Design review of a minibinder against a firefly S1 motif protein

The binder covers a patch of strands on the S1 motif domain-containing protein of Photinus pyralis, where isoleucine, valine and phenylalanine form a nonpolar surface edged by lysines and arginines. The starting design, a 74-residue minibinder, meets this surface with two helices and an N-terminal loop. All structures and binding outcomes here are computational estimates, and none has been measured.

Target sequence: MDLNKSLQRINAIGNAVERTVIKVRDMEVGKIYEIEKIKAISTQYGRGIVCEIAGNASIFLPQRMVKEMEENVIDQLNNLRMGVVLNGFLKNDTPKVELITIGN

Starting binder sequence: SNPPLTQEEVYQLIYDIMLKAYPEFTKKVRKESKKAAKKGKKKLLTDDEIDQEWEKVADEKLDEAQAKVKALQQ

Co-folded model of the target and the binder:
């Protein structure tokens, strides 16, 4: 086992903060949840995206949005001050989730 | 007792569990949409509309995945 990889894992565990999942349907409509980090998660069954939110929370993005968020887009978004917002629902009760830039 | 997991490993396990159901769900919805359209009762669903149907159950699948991951950590 590579010592550098072992040390990275040890420190990742030691620095871990328990994060609460905020389900999309539990978001306050119109509230801007400031993003600390956007992470792409690859699995054998598909790809997901997690937004780590200020205040030790995580929001798992709707799969509809994931297709357009390639690694280069995620890298660019992580260099900006971003928020995620619930802007209501479609007629069929599907949540409208958006990523926004938070201005200076 | 199981060893502690990194946050990344927790996300990975959650998505493994949750997204394992995704292809079977969309396949089922597509079949039902084709049946309804053939009977003239409803228009055929688009791919985006099928994904919207997934989003109706996604929170439940997320809850189930979190519970399973929590059980593995105890």
């Amino acid at each position: 086992m590579d010592l550098n990889k072992s040390l990275q894992r040890i420190n990742a565990i030691g620095n871990a903060v328990e994060r609460t999942v905020i389900k999309v349907r539990d978001m306050e409509v119109g509230k801007i949840y400031e993003i600390e980090k956007i992470k792409a998660i690859s699995t054998q069954y598909g790809r997901g995206i997690v937004c780590e939110i200020a205040g030790n929370a995580s929001i798992f993005l709707p799969q509809r949005m994931v297709k357009e968020m390639e690694e280069n887009v995620i890298d660019q978004l992580n260099n900006l001050r971003m928020g995620v917002v619930l802007n209501g629902f479609l007629k069929n009760d599907t949540p409208k989730v958006e990523l926004i830039t938070i201005g200076n | 007792s199981n060893p502690p997991l990194t946050q990344e490993e927790v996300y990975q396990l959650i998505y493994d569990i949750m997204l394992k159901a995704y292809p079977e769900f969309t396949k089922k919805v597509r079949k039902e949409s084709k049946k309804a359209a053939k009977k003239g009762k409803k228009k055929l669903l688009t791919d985006d509309e099928i994904d919207q149907e997934w989003e109706k159950v996604a929170d439940e699948k997320l809850d189930e995945a979190q519970a399973k991951v929590k059980a593995l950590q105890q």

Each variant is compared with its parent, the best design up to that point. The first swaps binder Asp63 to Glu, on helix 2, and comes out about level in the prediction. Both acids form a salt bridge with target Lys23, although Glu gives up the close packing that Asp has with it. Keeping the charge pair appears to be enough.

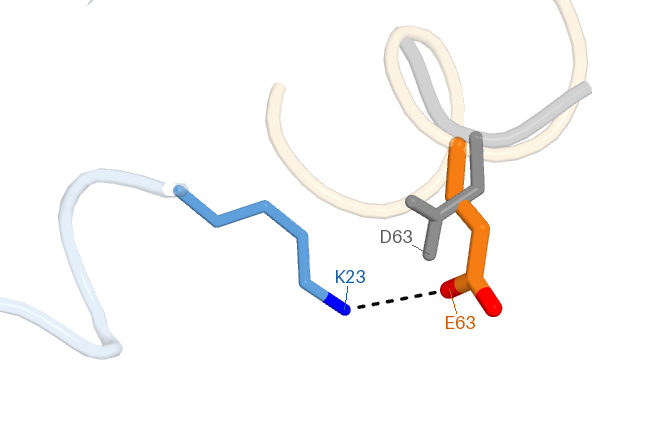
Binder Asp63 to Glu beside target Lys23, with the old side chain gray, the new one orange and the target blue. In every panel, a dashed line is a polar contact in that particular model; a bond that most other predictions lack is treated as absent in the text.

On helix 1, Asp16 to Glu leaves predicted affinity essentially unchanged. Either side chain rests against target Thr43, so the extra methylene preserves both charge and partner without finding anything new.

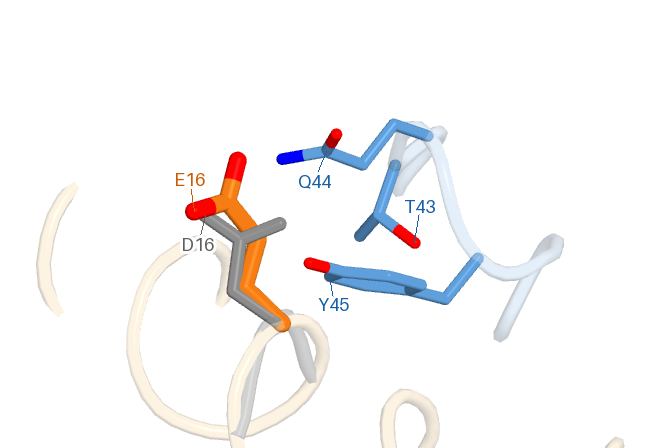
Binder Asp16 to Glu, with target Thr43, Gln44 and Tyr45.

Glu8 to Ala, near the start of helix 1, performs much like the parent in silico. Glu8 lies against target Lys39 and forms a salt bridge with it, while Ala has no lasting contact. The pair seems to contribute little, as is common where water competes for surface charges. The starting design remains the parent.

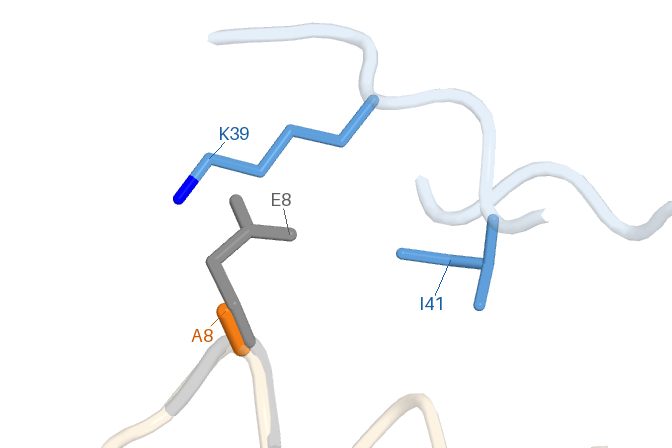
Binder Glu8 to Ala, near target Lys39 and Ile41.

Tyr15 to Leu, in the middle of helix 1, is expected to enhance affinity. Tyr covers target Ile41, Gly48, Val50 and Phe60 and hydrogen bonds to the backbone of Ile49. Leu keeps Ile41, Gly48 and Phe60 and lets the rest go. Elsewhere, binder Gln7 now meets target Arg19, and binder Tyr22 hydrogen bonds to target Lys67. A smaller nonpolar side chain may let the helix settle better while still covering the hydrophobic patch. This variant becomes the parent.

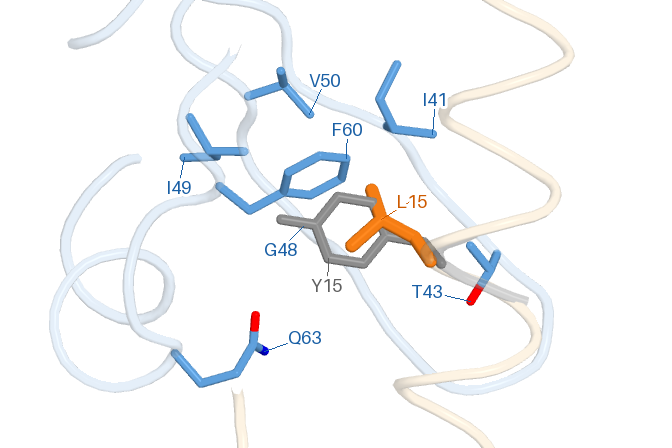
Binder Tyr15 to Leu, among target Ile41, Gly48, Ile49, Val50 and Phe60.

With Leu15 in place, Asp16 to Glu makes no appreciable difference to the prediction. Asp16 touches both Thr43 and Tyr45 of the target in this parent, whereas Glu keeps only Thr43, and binder Thr6 parts from target Arg9. The longer acid offers no advantage in either background.

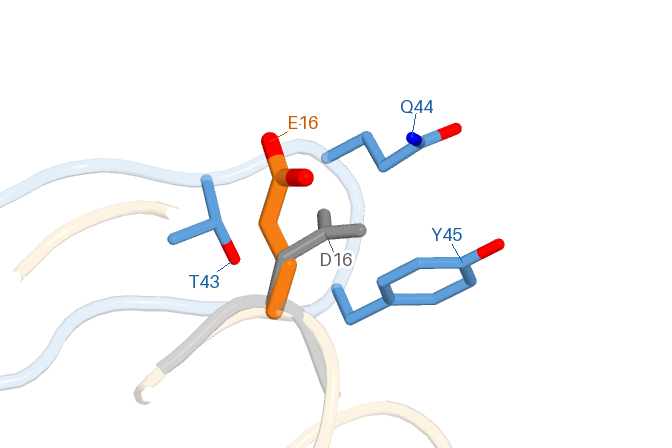
Binder Asp16 to Glu, alongside target Thr43, Gln44 and Tyr45.

Swapping Pro3 to Ser in the N-terminal loop is neutral in silico. Neither residue holds a consistent contact with the target, which probably explains why the more flexible Ser is tolerated. Binder Thr6 again leaves target Arg9 at no evident cost.

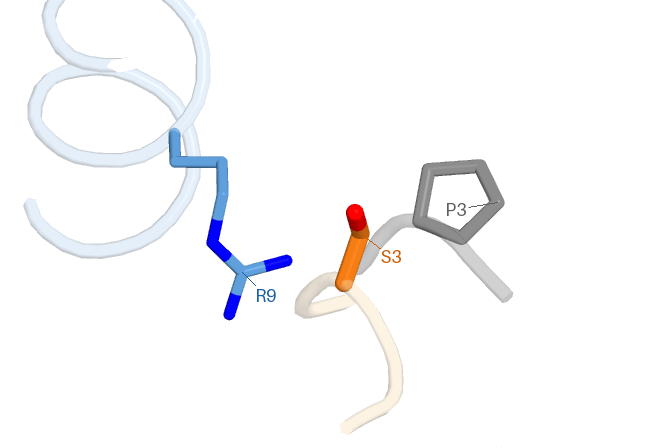
Binder Pro3 to Ser, shown with target Arg9.

The variant with Ile14 to Arg, on helix 1, is predicted to bind more weakly. Ile sits against the ring of target Phe60, while Arg only grazes Phe60, Val21 and Arg19. Binder Tyr11 also loses its packing and hydrogen bond with target Ser58, and binder Gln7 loses target Arg19. A long, charged side chain is likely a poor cover for this nonpolar spot, particularly with a target arginine nearby.

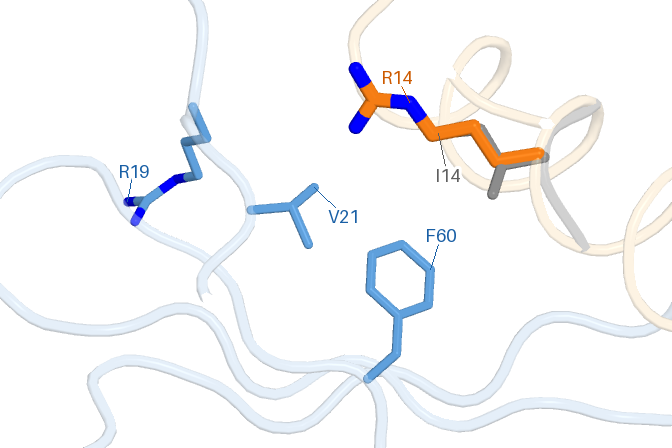
Binder Ile14 to Arg, with target Arg19, Val21 and Phe60.

Farther along helix 1, Leu19 to Phe comes out behind in the prediction. Leu lies along target Tyr45, Gly46, Arg47 and Gln63. Phe keeps these and adds Gly48, and binder Lys70 gains a salt bridge to target Glu18. However, binder Tyr22 separates from target Gln63 and Lys67, and the salt bridge from binder Asp48 to target Arg64 breaks. The rigid ring may make room for itself at its neighbors' expense.

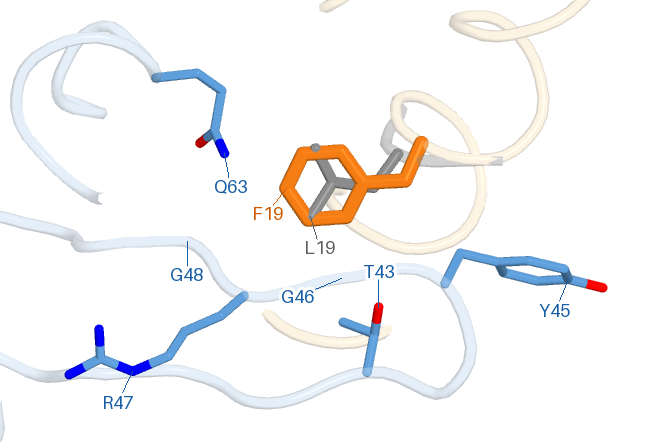
Binder Leu19 to Phe, with target Tyr45, Gly46, Arg47, Gly48 and Gln63.

Leu19 to Gly roughly matches the parent in computed affinity. With no side chain, the position only brushes target Tyr45. Binder Gln7, Gln12 and Trp54 lose packing against target Arg19, Ile41 and Gln63, respectively. In exchange, binder Gln52 gains a backbone hydrogen bond with target Thr94, and binder Lys56 reaches target Asp93. These gains on helix 2 may offset the losses, or Leu19 may simply contribute little.

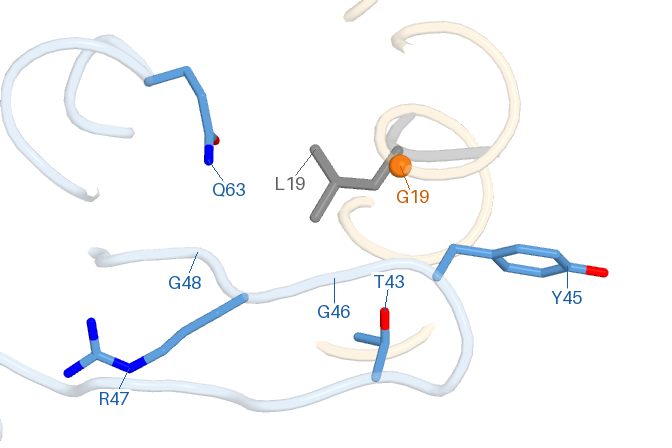
Binder Leu19 to Gly, near target Tyr45, Gly46, Arg47 and Gln63.

For Leu19 to Met, the prediction shows no real change. Met retains target Tyr45, Gly46 and Gln63 but not Arg47, and binder Trp54 comes away from Gln63. Its flexible chain can presumably adapt to the site more readily than the Phe ring does.

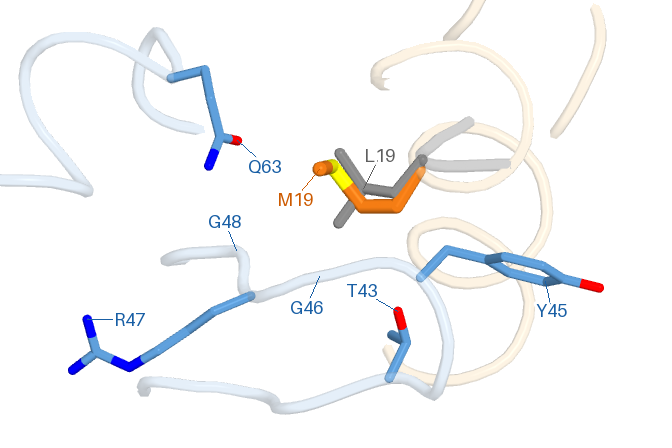
Binder Leu19 to Met, beside target Tyr45, Gly46, Arg47 and Gln63.

On helix 2, Leu62 to Tyr underperforms in silico. Leu spans target Val21 and Phe60, whereas Tyr reaches only Phe60, and binder Asp48 loses its salt bridge to target Arg64. The site seems to suit a compact, branched side chain better than a flat ring with a polar tip.

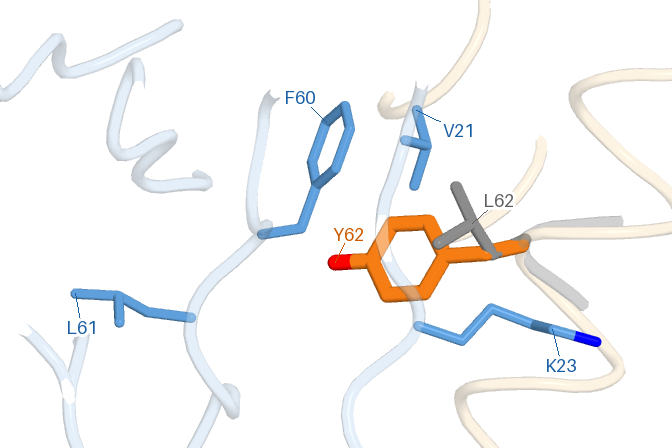
Binder Leu62 to Tyr, with target Val21, Lys23, Phe60 and Leu61.

Leu15 to Arg is expected to reduce affinity sharply. Leu15 sits against target Ile41, Gly48 and Phe60, but the Arg variant cannot be placed reliably, so its contacts are unknown. A plausible cause is the cost of stripping water from a charged group to put it on the nonpolar center of the interface.

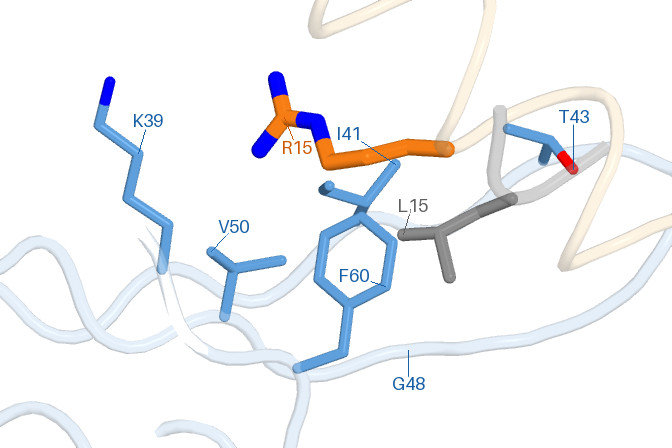
Binder Leu15 to Arg, shown with target Ile41, Gly48, Val50 and Phe60.

Glu55 to Lys, a charge reversal on helix 2, falls far behind the parent in the prediction. Glu nestles against target Pro62 and Arg64 and hydrogen bonds to the backbone of Gln63. Lys bonds to target Thr94 instead, and the binder shifts on the surface. Binder Tyr22 loses target Gln63 and Lys67, and binder Asp48 loses target Arg64. Lys cannot accept a hydrogen bond from a backbone amide and would tend to repel Arg64, which suggests that Glu55 helps hold the binder in position.

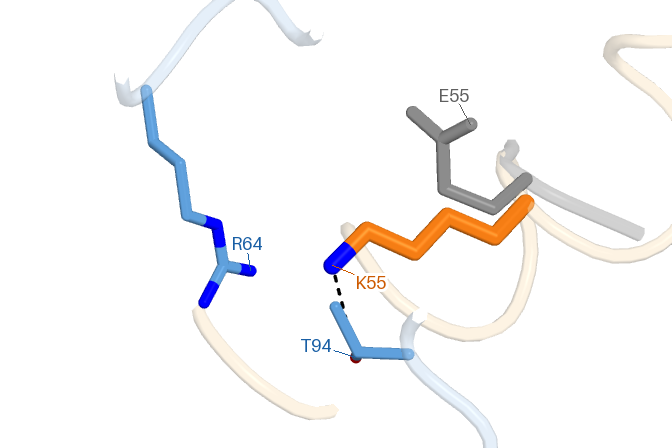
Binder Glu55 to Lys, with the old binder laid onto the new pose, near target Arg64 and Thr94.

Later in helix 2, Gln66 to Trp is predicted to bind about as tightly as the parent. Gln touches target Val21, and Trp extends that contact to Thr20. There appears to be room for a large ring at this edge, but little reward for it.

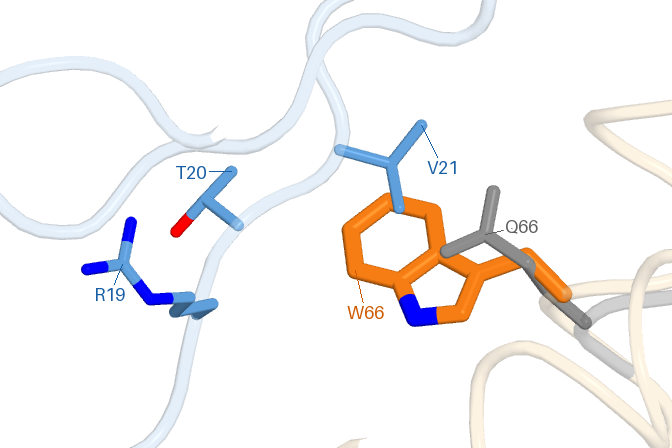
Binder Gln66 to Trp, beside target Arg19, Thr20 and Val21.

Shortening Gln12 to Asn on helix 1 has no clear effect on modelled affinity. Both amides lean on target Ile41 and hydrogen bond to the backbone of Ser42, so the shorter one seems able to do the same job.

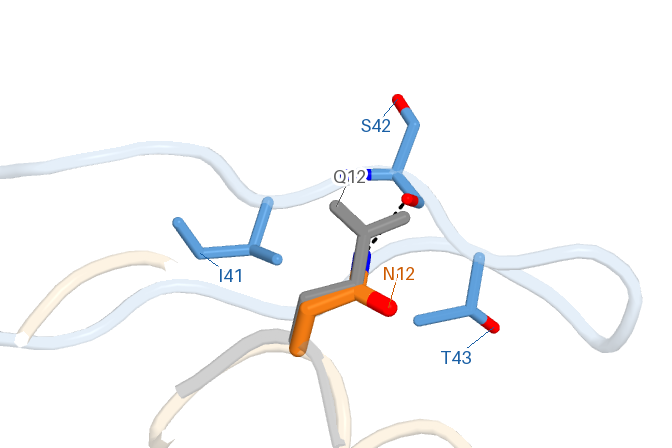
Binder Gln12 to Asn, with target Ile41, Ser42 and Thr43.

Asp51 to Ser, on helix 2, runs about even with the parent in silico. Asp contacts target Arg64 and pairs with Lys67, while Ser has no stable partner. The links from binder Gln7, Tyr22 and Asp48 to target Arg19, Lys67 and Arg64 also disappear, and binder Asp59 picks up target Val24. The contacts do not explain why these losses cost so little.

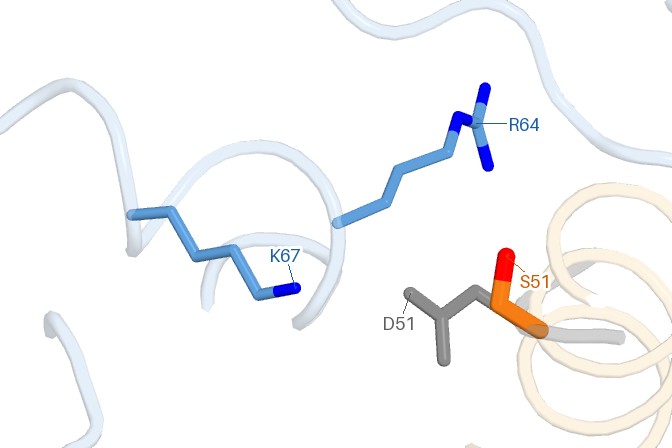
Binder Asp51 to Ser, near target Arg64 and Lys67.

Back on helix 1, Leu19 to Lys neither gains nor loses ground in the prediction. Lys stays against target Tyr45 and Gly46 and trades Leu's other packing for hydrogen bonds to Gln63 and the Arg47 backbone. Binder Asp59 meets target Val24 and binder Asp63 pairs with target Arg25, while binder Trp54 leaves target Gln63. A positive charge is probably tolerated here because its tip finds polar partners.

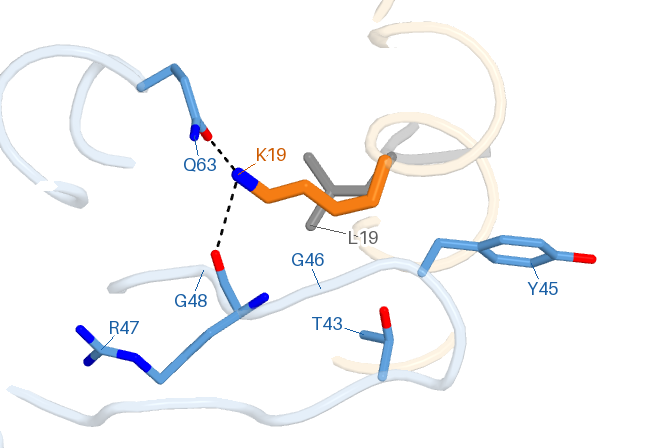
Binder Leu19 to Lys, among target Tyr45, Gly46, Arg47 and Gln63.

Asp63 to Glu, now made in the Leu15 parent, leaves expected affinity about where it is. As before, the salt bridge to target Lys23 survives without the close packing. Binder Asp59 gains target Val24 and binder Thr6 loses target Arg9. The parent still carries only Tyr15 to Leu.

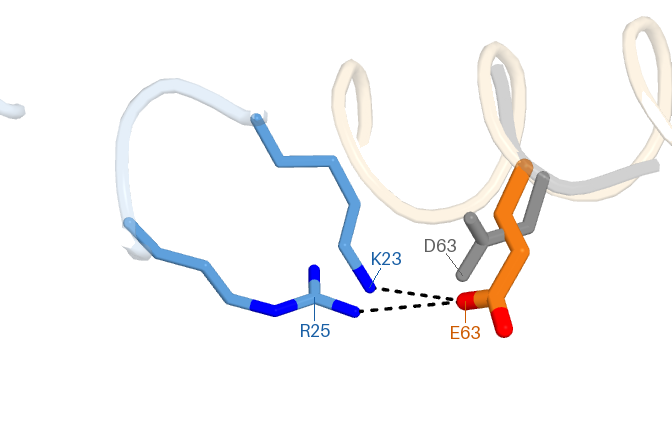
Binder Asp63 to Glu, with target Lys23 and Arg25.

Pro23 to Gln, on helix 1, outperforms the parent in silico. Pro has no sustained contact with the target, whereas Gln lies against target Tyr45 and hydrogen bonds to its backbone. The gain comes even though binder Thr6, Gln7 and Trp54 lose target Arg9, Arg19 and Gln63, and binder Glu8 ends up near the like charge of target Glu52. The new hold on the Tyr45 loop is a likely cause, though removing a proline may also ease the helix. The swap is kept.

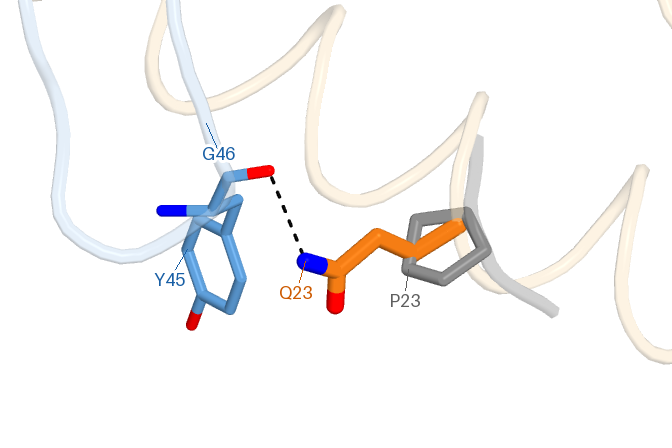
Binder Pro23 to Gln, beside target Tyr45 and Gly46.

The best design overall combines Tyr15 to Leu with Pro23 to Gln. It comes out far ahead of the starting design in the prediction, and its interface is modelled with confidence.

Final binder sequence: SNPPLTQEEVYQLILDIMLKAYQEFTKKVRKESKKAAKKGKKKLLTDDEIDQEWEKVADEKLDEAQAKVKALQQ

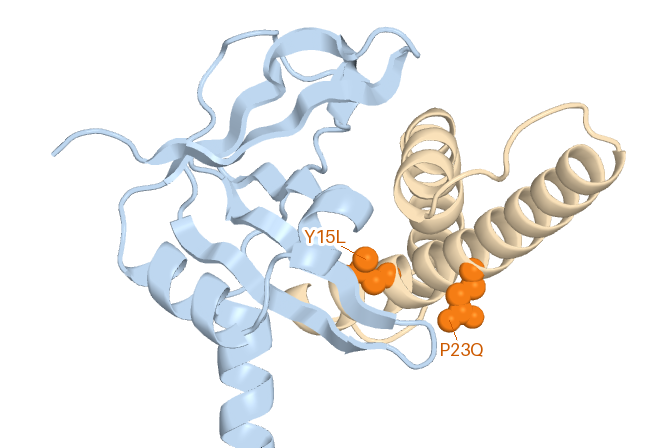
The whole final complex, with the target pale blue, the binder pale orange and the changed side chains, Leu15 and Gln23, as orange spheres.

The predictions favor a binder that covers target Phe60, Ile41 and Val21 with medium-sized aliphatic side chains, here Ile14, Leu15 and Leu62. Around that core they favor polar side chains that reach the target's backbone: binder Glu55 at target Gln63, next to Arg64, and binder Gln23 at target Tyr45. Binder Tyr11 and Asp59 also engage the target closely in the model, but no swap tests them.

There is more freedom at binder positions 3, 8, 12, 16, 51, 63 and 66, where the individual swaps tried barely move predicted affinity, even when a salt bridge is lost. Position 19 accepts Leu, Gly, Met or Lys. The predictions argue against Phe at 19, Tyr at 15 or 62 and Arg at 14, and most strongly against a positive charge in place of Leu15 or Glu55.